Biochemist: One arginine on a helix of our target, a Crp/Fnr family transcriptional regulator from Lentzea, is ringed by the nanobody's CDR3 loop.

The target is: MESTVAPQLLAPQPPAPQPLTPQRLAVQRPVLTPAQESWRRFARSLEPVEFGRGDVLLRLGVPTEELFVLRSGKAKTCVTSSDGRELVLDFHCANEVVVEPTLFDAAPSVSTTVAITDVRAGRISRADLTKWLVLCPEITERLLGCIARRQRESHRMRMDVVQLDAPARLAKALLRLAGRFGSDRFGTDRRGSLLMVEDLTQEELGQYVGSRRDTVNKTLADFAQRGWISIERKSIFLTDPAQLSRRVRVGMPAVPKQR

The starting nanobody is: QVQLQESGGGLVQPGSSLRLSCAASGFNFEDYVLHWVRQAPGKGPEWVSSIIFFGIIENYATSVKGRFSISRDNPSKTLYLQMNSLRPEDSAVYYCARDGDDDDDWWRDWAAYRGQGTQVTVSS

Structure prediction before any mutation:
Amino acid sequence: MESTVAPQLLAPQPPAPQPLTPQRLAVQRPVLTPAQESWRRFARSLEPVEFGRGDVLLRLGVPTEELFVLRSGKAKTCVTSSDGRELVLDFHCANEVVVEPTLFDAAPSVSTTVAITDVRAGRISRADLTKWLVLCPEITERLLGCIARRQRESHRMRMDVVQLDAPARLAKALLRLAGRFGSDRFGTDRRGSLLMVEDLTQEELGQYVGSRRDTVNKTLADFAQRGWISIERKSIFLTDPAQLSRRVRVGMPAVPKQR
Amino acid sequence: QVQLQESGGGLVQPGSSLRLSCAASGFNFEDYVLHWVRQAPGKGPEWVSSIIFFGIIENYATSVKGRFSISRDNPSKTLYLQMNSLRPEDSAVYYCARDGDDDDDWWRDWAAYRGQGTQVTVSS
């Protein structure tokens, strides 16, 4: 039975102390393409799971049978060399996929993914994901895109170790991570100047860029002295991202950029 | 304005089947992901199942996979949960819930768009 509403009910109603009112949910949402909307619906239909700081999402040597889409919090994917040194292959934040390629090629995981903060995520098994990949090509294309971008980033990081000194690698990492980790939605320009990296230790940053902790510490202190960043507790604010970008310079002789 | 009303619960023996229904109004039903969530006394909420794409694609909690089936009928604006091979641990209040409009994690706020629930009790 359709509700019959007089034309005067188009006027806004006074606030009511009612539960389940949608007015406070009239949040600005970007206009999504059909593919983006399909991804959003997929991600929001997954089984909710939670991890505390330090909990393992994917464990080295265990066949991977599921993937995760993060909804909040941060995680890292790391490997340990035979001499016990840890390397961070990537960090993960909200709206990003945690997936090991071994999900698709039946090999044991070569890395471990662990929560850096409390994490909320959606999970899906390989078997259930297969239904989505067949029925929704948009999801397949999105996952292939994620894997392709990760492969390109791995290639770039190998080149960075050859071509850039440690401060340049750190500056590049800060710029990349701040673009992903902002307190607002991803990939969008922040209102104001709050490009920042948070929730990461200096040790983790060193493991990510291939530098020792003391080198990271000295480099961050230098960037702060120059006014390029501002450090507050566990947050690194990028106060002059243009200068950080100039420090990264690629394809030039190894001439340090002037402070 | 968003209204959801669950029905079809009851007391049944282990191994029995029940079919829950959820009548929805106040929103464009076919545009939303819909969920079933259950909550046993003294426990936190547990996600059971979700459905999108006019009933073509569904996801299930591991504990109910193969026994429960979610479906939707968009013309009647009704969500269903067919529960087969019921076990005592399935006893709970079952809620239907509508996905949220914003980018926030709907699971955090699952109760914002839900009905009153329907009790399912499985006892020998």

Which arginine is it?

Structural biologist: Target R44, numbering each chain sequentially, with no antibody scheme. The acidic CDR3 also meets neighboring arginines, while CDR2 covers target S45 and a hydrophobic patch around W132. All structures and outcomes here are computed predictions, not measurements.

Biochemist: The first step is D102→K in CDR3. Does the binder become less sticky?

Structural biologist: No, it is predicted to be about equally sticky, so the starting design remains the current lead. The pose shifts, and the backbone hydrogen bond to target R44 is joined by one to R40. Contact through the backbone may explain why reversing the charge is tolerated.

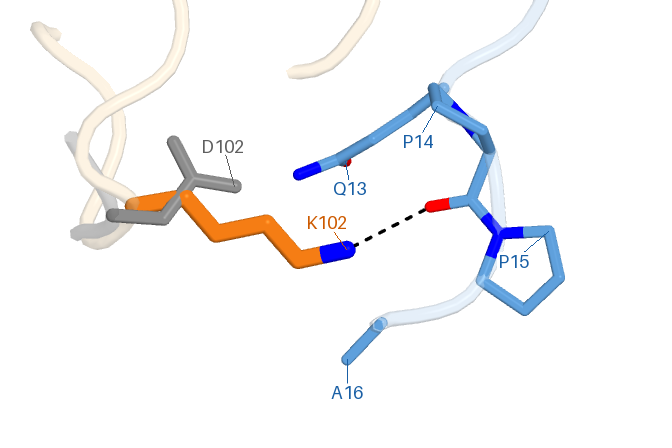
D102→K near target Q13, P14, P15 and A16, with the old binder overlaid on the new pose, the old side chain gray, the new orange and target residues blue. Each close-up shows one of several predicted models, with close polar atoms joined by dashes; only those that persist from model to model count as bonds in the text.

Biochemist: Does N59→T + D104→E + D105→W, across CDR2 and CDR3, weaken the interaction?

Structural biologist: Yes, the predicted interaction weakens greatly. In the lead, binder N59 hydrogen-bonds to target S45 and W132, binder D104's backbone to target R44, and binder D105 forms salt bridges with target R71 and R120. The variant cannot be placed reliably, and no single substitution can be blamed.

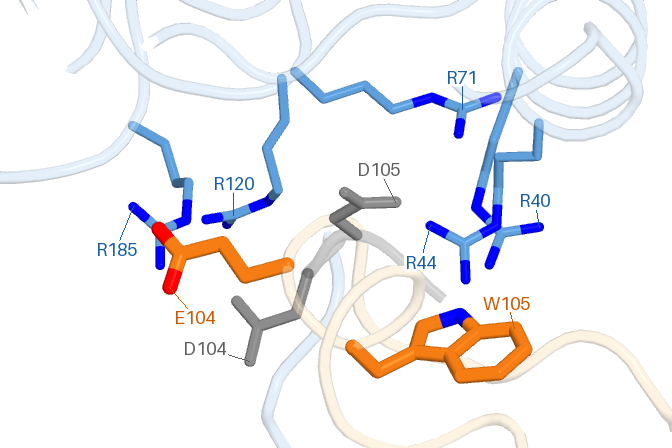
D105→W and D104→E overlaid on the earlier pose, with target R40, R44, R71, R120 and R185.

Biochemist: Does S50→H in CDR2 compromise binding relative to the current lead?

Structural biologist: Yes, it severely compromises predicted binding. The small serine rests against target S45, and with histidine no dependable pose emerges. The ring probably needs more room than this spot offers.

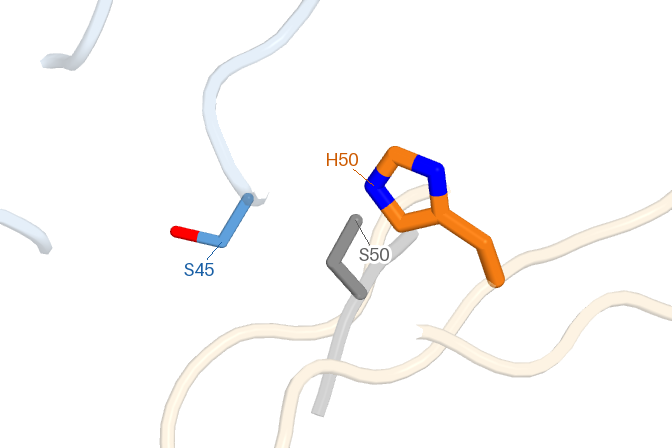
S50→H beside target S45.

Biochemist: With D104→M in CDR3, is the binder less sticky?

Structural biologist: No, its modelled stickiness is about the same, and the lead stays. Methionine keeps the backbone hydrogen bond to target R44, and in the shifted pose binder G100's backbone bonds to that arginine too. The acid at 104 seems dispensable.

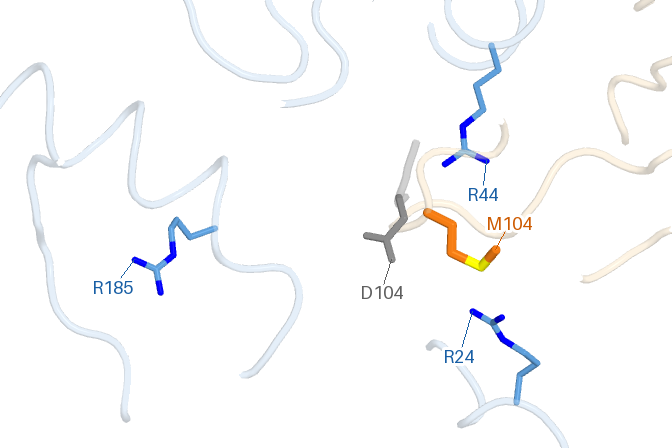
D104→M with target R24, R44 and R185.

Biochemist: Does D99→W, also in CDR3, weaken the interaction?

Structural biologist: Yes, sharply, according to the prediction. The aspartate forms salt bridges with target R40 and R44. Tryptophan removes the charge and adds bulk, either of which could explain why the variant finds no convincing position.

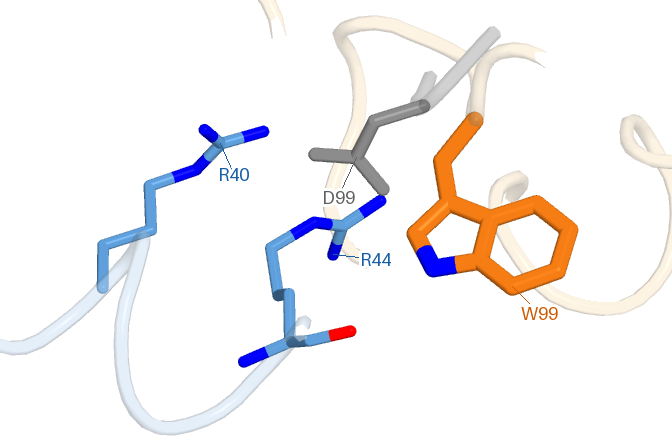
D99→W overlaid on the earlier pose, with target R40 and R44.

Biochemist: Does D31→N + G100→Y + A111→M, in CDR1 and CDR3, compromise binding?

Structural biologist: Yes, computed binding is far poorer, and the arrangement becomes uncertain. The backbones of binder D31 and G100 originally hydrogen-bond to target R41 and R40 respectively, while binder A111 has no steady partner. Tyrosine might crowd the loop, but its effect is not isolated.

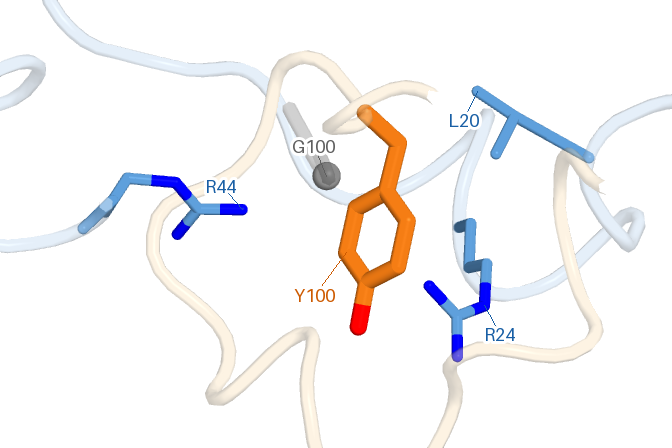
G100→Y with target L20, R24 and R44.

Biochemist: Does N59→F in CDR2 make the binder less sticky?

Structural biologist: Yes, it is expected to be much less sticky, with no trustworthy pose. Phenylalanine cannot reproduce the amide's hydrogen bonds to target S45 and W132. Despite the aromatic neighbor, this position appears to need a suitably placed polar group.

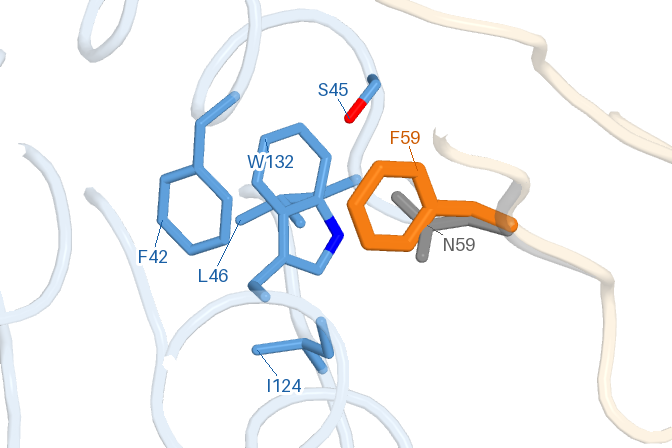
N59→F overlaid on the earlier pose, with target F42, S45, L46, I124 and W132.

Biochemist: Does F53→L + N59→T + D101→G, in CDR2 and CDR3, weaken the interaction?

Structural biologist: Yes, the modelled interaction is far weaker, and its geometry unresolved. In the lead, binder F53 lies against target W132 and C136, and binder D101's backbone bonds to target R29. Threonine may be too short to preserve binder N59's hydrogen bonds, though both steps containing it include other substitutions.

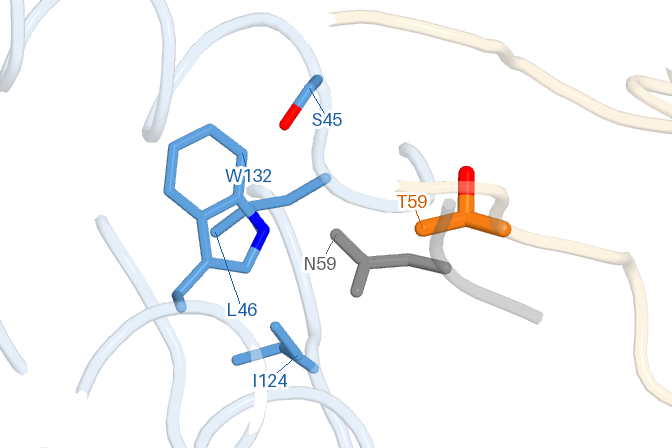
N59→T with target S45, L46, I124 and W132.

Biochemist: Does Y113→W, at the end of CDR3, compromise binding?

Structural biologist: No, predicted binding roughly matches the lead, which is still the starting design. Tyrosine only grazes target L20 and P22. Tryptophan settles against target T21, and the shifted pose brings binder F53 against target R41, without evident benefit.

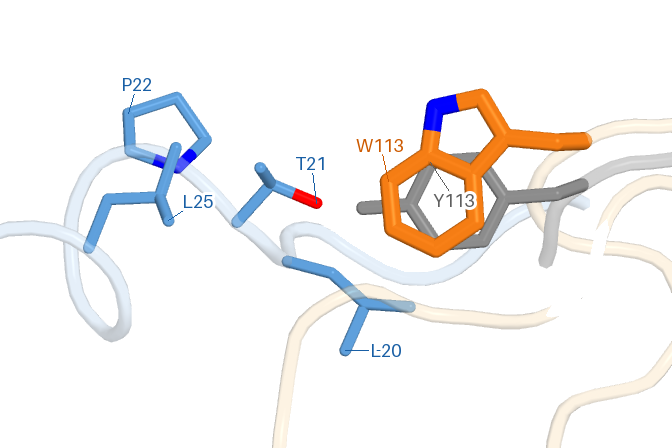
Y113→W with target L20, T21, P22 and L25.

Biochemist: With D31→T + S50→D + D104→N, one in each CDR, is the binder less sticky?

Structural biologist: Yes, far less sticky in the prediction, with no reliable placement. Binder D31 and D104 originally bond through their backbones to target R41 and R44. Binder S50's spot against target S45 may suit aspartate as poorly as histidine, but the other substitutions could contribute.

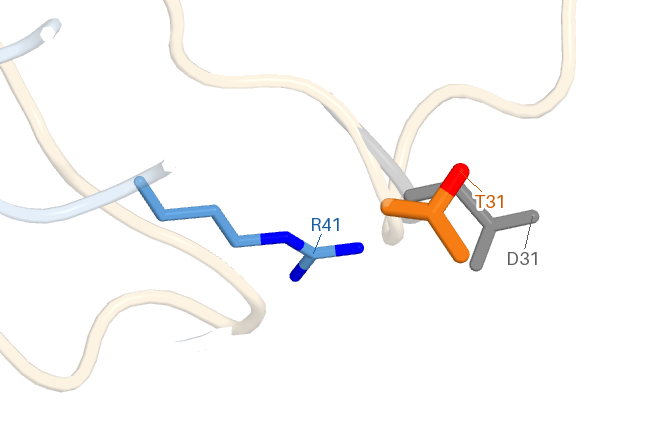
D31→T overlaid on the earlier pose, with target R41.

Biochemist: Does F53→P in CDR2 weaken the interaction?

Structural biologist: No, the predicted interaction tightens greatly, and this becomes the current lead. Where phenylalanine touches target W132 and C136, proline sits against target R41. The pose shifts, and binder D103 meets target F186. Proline restricts the backbone, so it may hold CDR2 in a favorable shape; the contacts alone do not explain so large a gain.

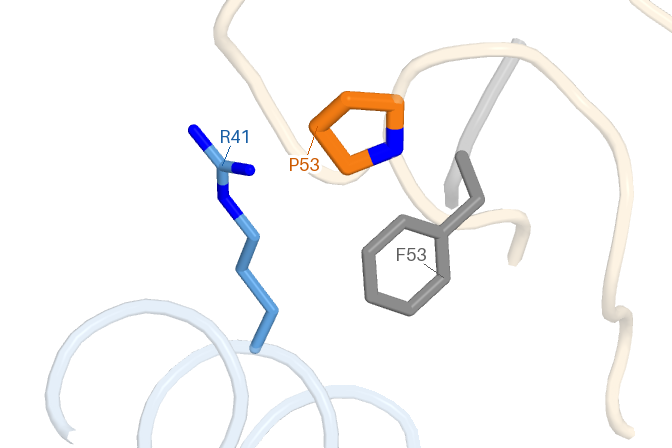
F53→P beside target R41, with the old binder overlaid on the new pose.

Biochemist: Keeping that proline, does I57→F + D105→E + Y113→Q, in CDR2 and CDR3, compromise binding?

Structural biologist: Yes, modelled binding suffers badly. Phenylalanine, like isoleucine, contacts target W132 and L135. However, glutamate loses binder D105's salt bridge to target R71, and glutamine loses the tyrosine's light touch on target Q18. As the pose moves, binder D102's backbone also releases target R40. Keeping the charge at 105 may not suffice when its reach changes, although this step cannot separate the causes.

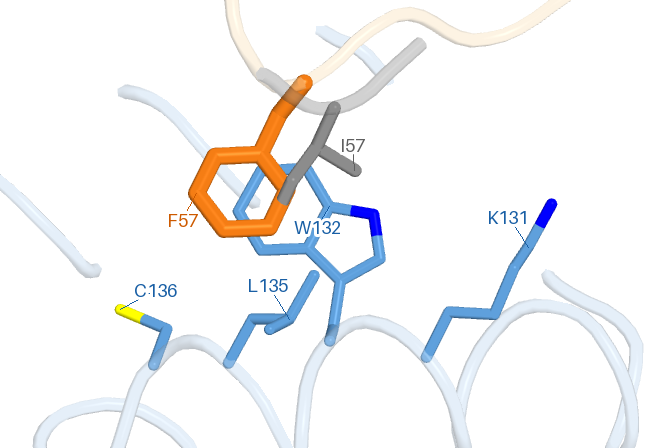
I57→F with target K131, W132, L135 and C136.

Biochemist: Does D99→L + G100→L + A112→S, all in CDR3, leave the binder less sticky?

Structural biologist: Yes, it is predicted to be much less sticky, and its pose is undetermined. Binder A112 has no stable contact to lose, whereas binder G100's backbone bonds to target R40. Leucine at 99, like tryptophan earlier, cannot form salt bridges with target R40 and R44, making the lost acid a plausible cause.

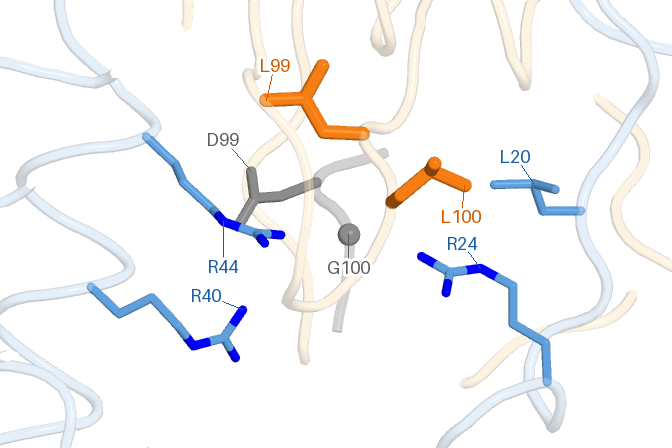
G100→L and D99→L with target L20, R24, R40 and R44.

Biochemist: Does V33→L in CDR1 weaken the interaction?

Structural biologist: No, the computed interaction tightens, so leucine joins the proline in the current lead. Valine touches target R41 in the preceding lead; leucine, in a shifted pose, reaches target R44 and S45. The longer side chain probably fills the space along that helix better.

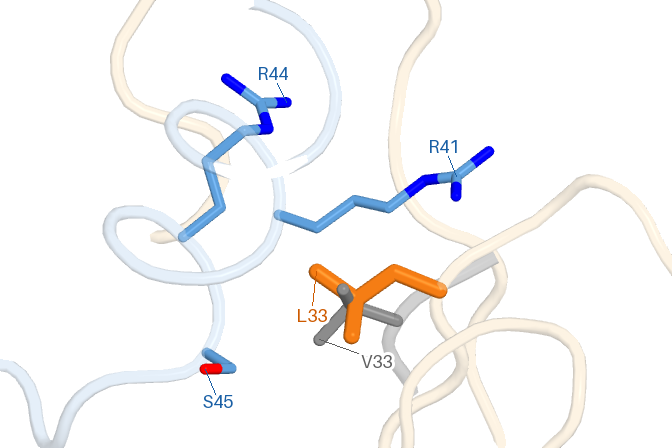
V33→L with target R41, R44 and S45.

Biochemist: Does I56→W + I57→M + G100→T, in CDR2 and CDR3, compromise binding relative to that lead?

Structural biologist: No, it is a predicted improvement, and all three are kept. Binder I56 brushes target L135, while tryptophan there has no steady contact. The flexible methionine keeps target W132 and L135 and adds C136. Threonine trades glycine's backbone bond to target R40 for one to R24, and also hydrogen-bonds to R44.

The pose shifts too. Binder L33 gains contact with target R41, binder N59 nestles against target W132, and binder D101 swaps its backbone bond to target R29 for a salt bridge. Binder D99 loses its bridge to target R40, and binder D103 leaves target F186. The credit belongs to the combination.

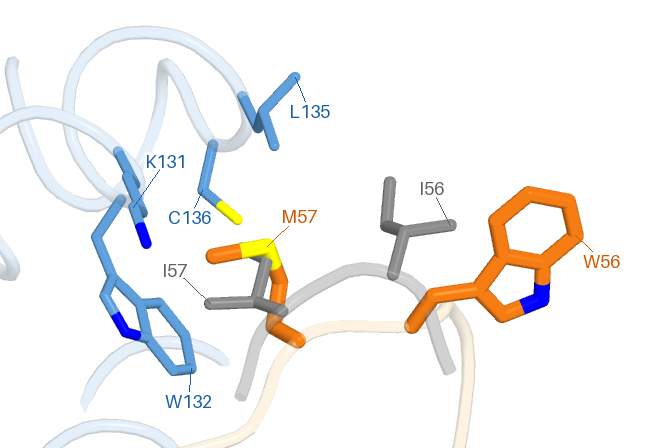
I57→M and I56→W with target K131, W132, L135 and C136.

Biochemist: Which design is best overall?

Structural biologist: The one carrying V33→L + F53→P + I56→W + I57→M + G100→T. It is predicted to bind far better than the start, with a confidently modelled interface.

Its sequence is: QVQLQESGGGLVQPGSSLRLSCAASGFNFEDYLLHWVRQAPGKGPEWVSSIIPFGWMENYATSVKGRFSISRDNPSKTLYLQMNSLRPEDSAVYYCARDTDDDDDWWRDWAAYRGQGTQVTVSS

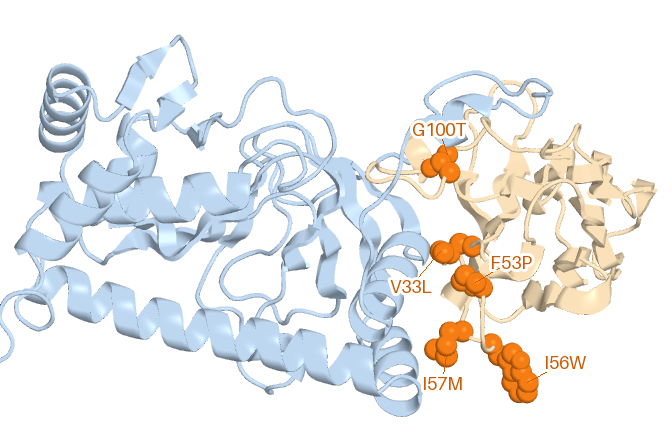
The final complex, with the target pale blue, the binder pale orange and side chains differing from the start as orange spheres.

Biochemist: So what does this target want from a binder?

Structural biologist: The predictions favor an acidic CDR3 facing the target's arginines: binder D99, D101 and D102 among target R24, R29, R40 and R44, and binder D105 at target R71 and R120. Binder W106 lies against target R44, and binder W47 and W107 against target P48. Binder positions 102 and 104, which bond through their backbones, each tolerate losing the acid in the starting design.

Along target R41 to S45, they favor leucine at binder position 33, proline at 53, a small serine at 50 and hydrogen-bonding asparagine at 59. A hydrophobic side chain at 57 covers the target's W132 patch.

They disfavor histidine at 50, phenylalanine at 59 and hydrophobic replacements for the acid at 99. Large residues at 100 and replacements at 105 also look risky, though that evidence comes only from combined substitutions.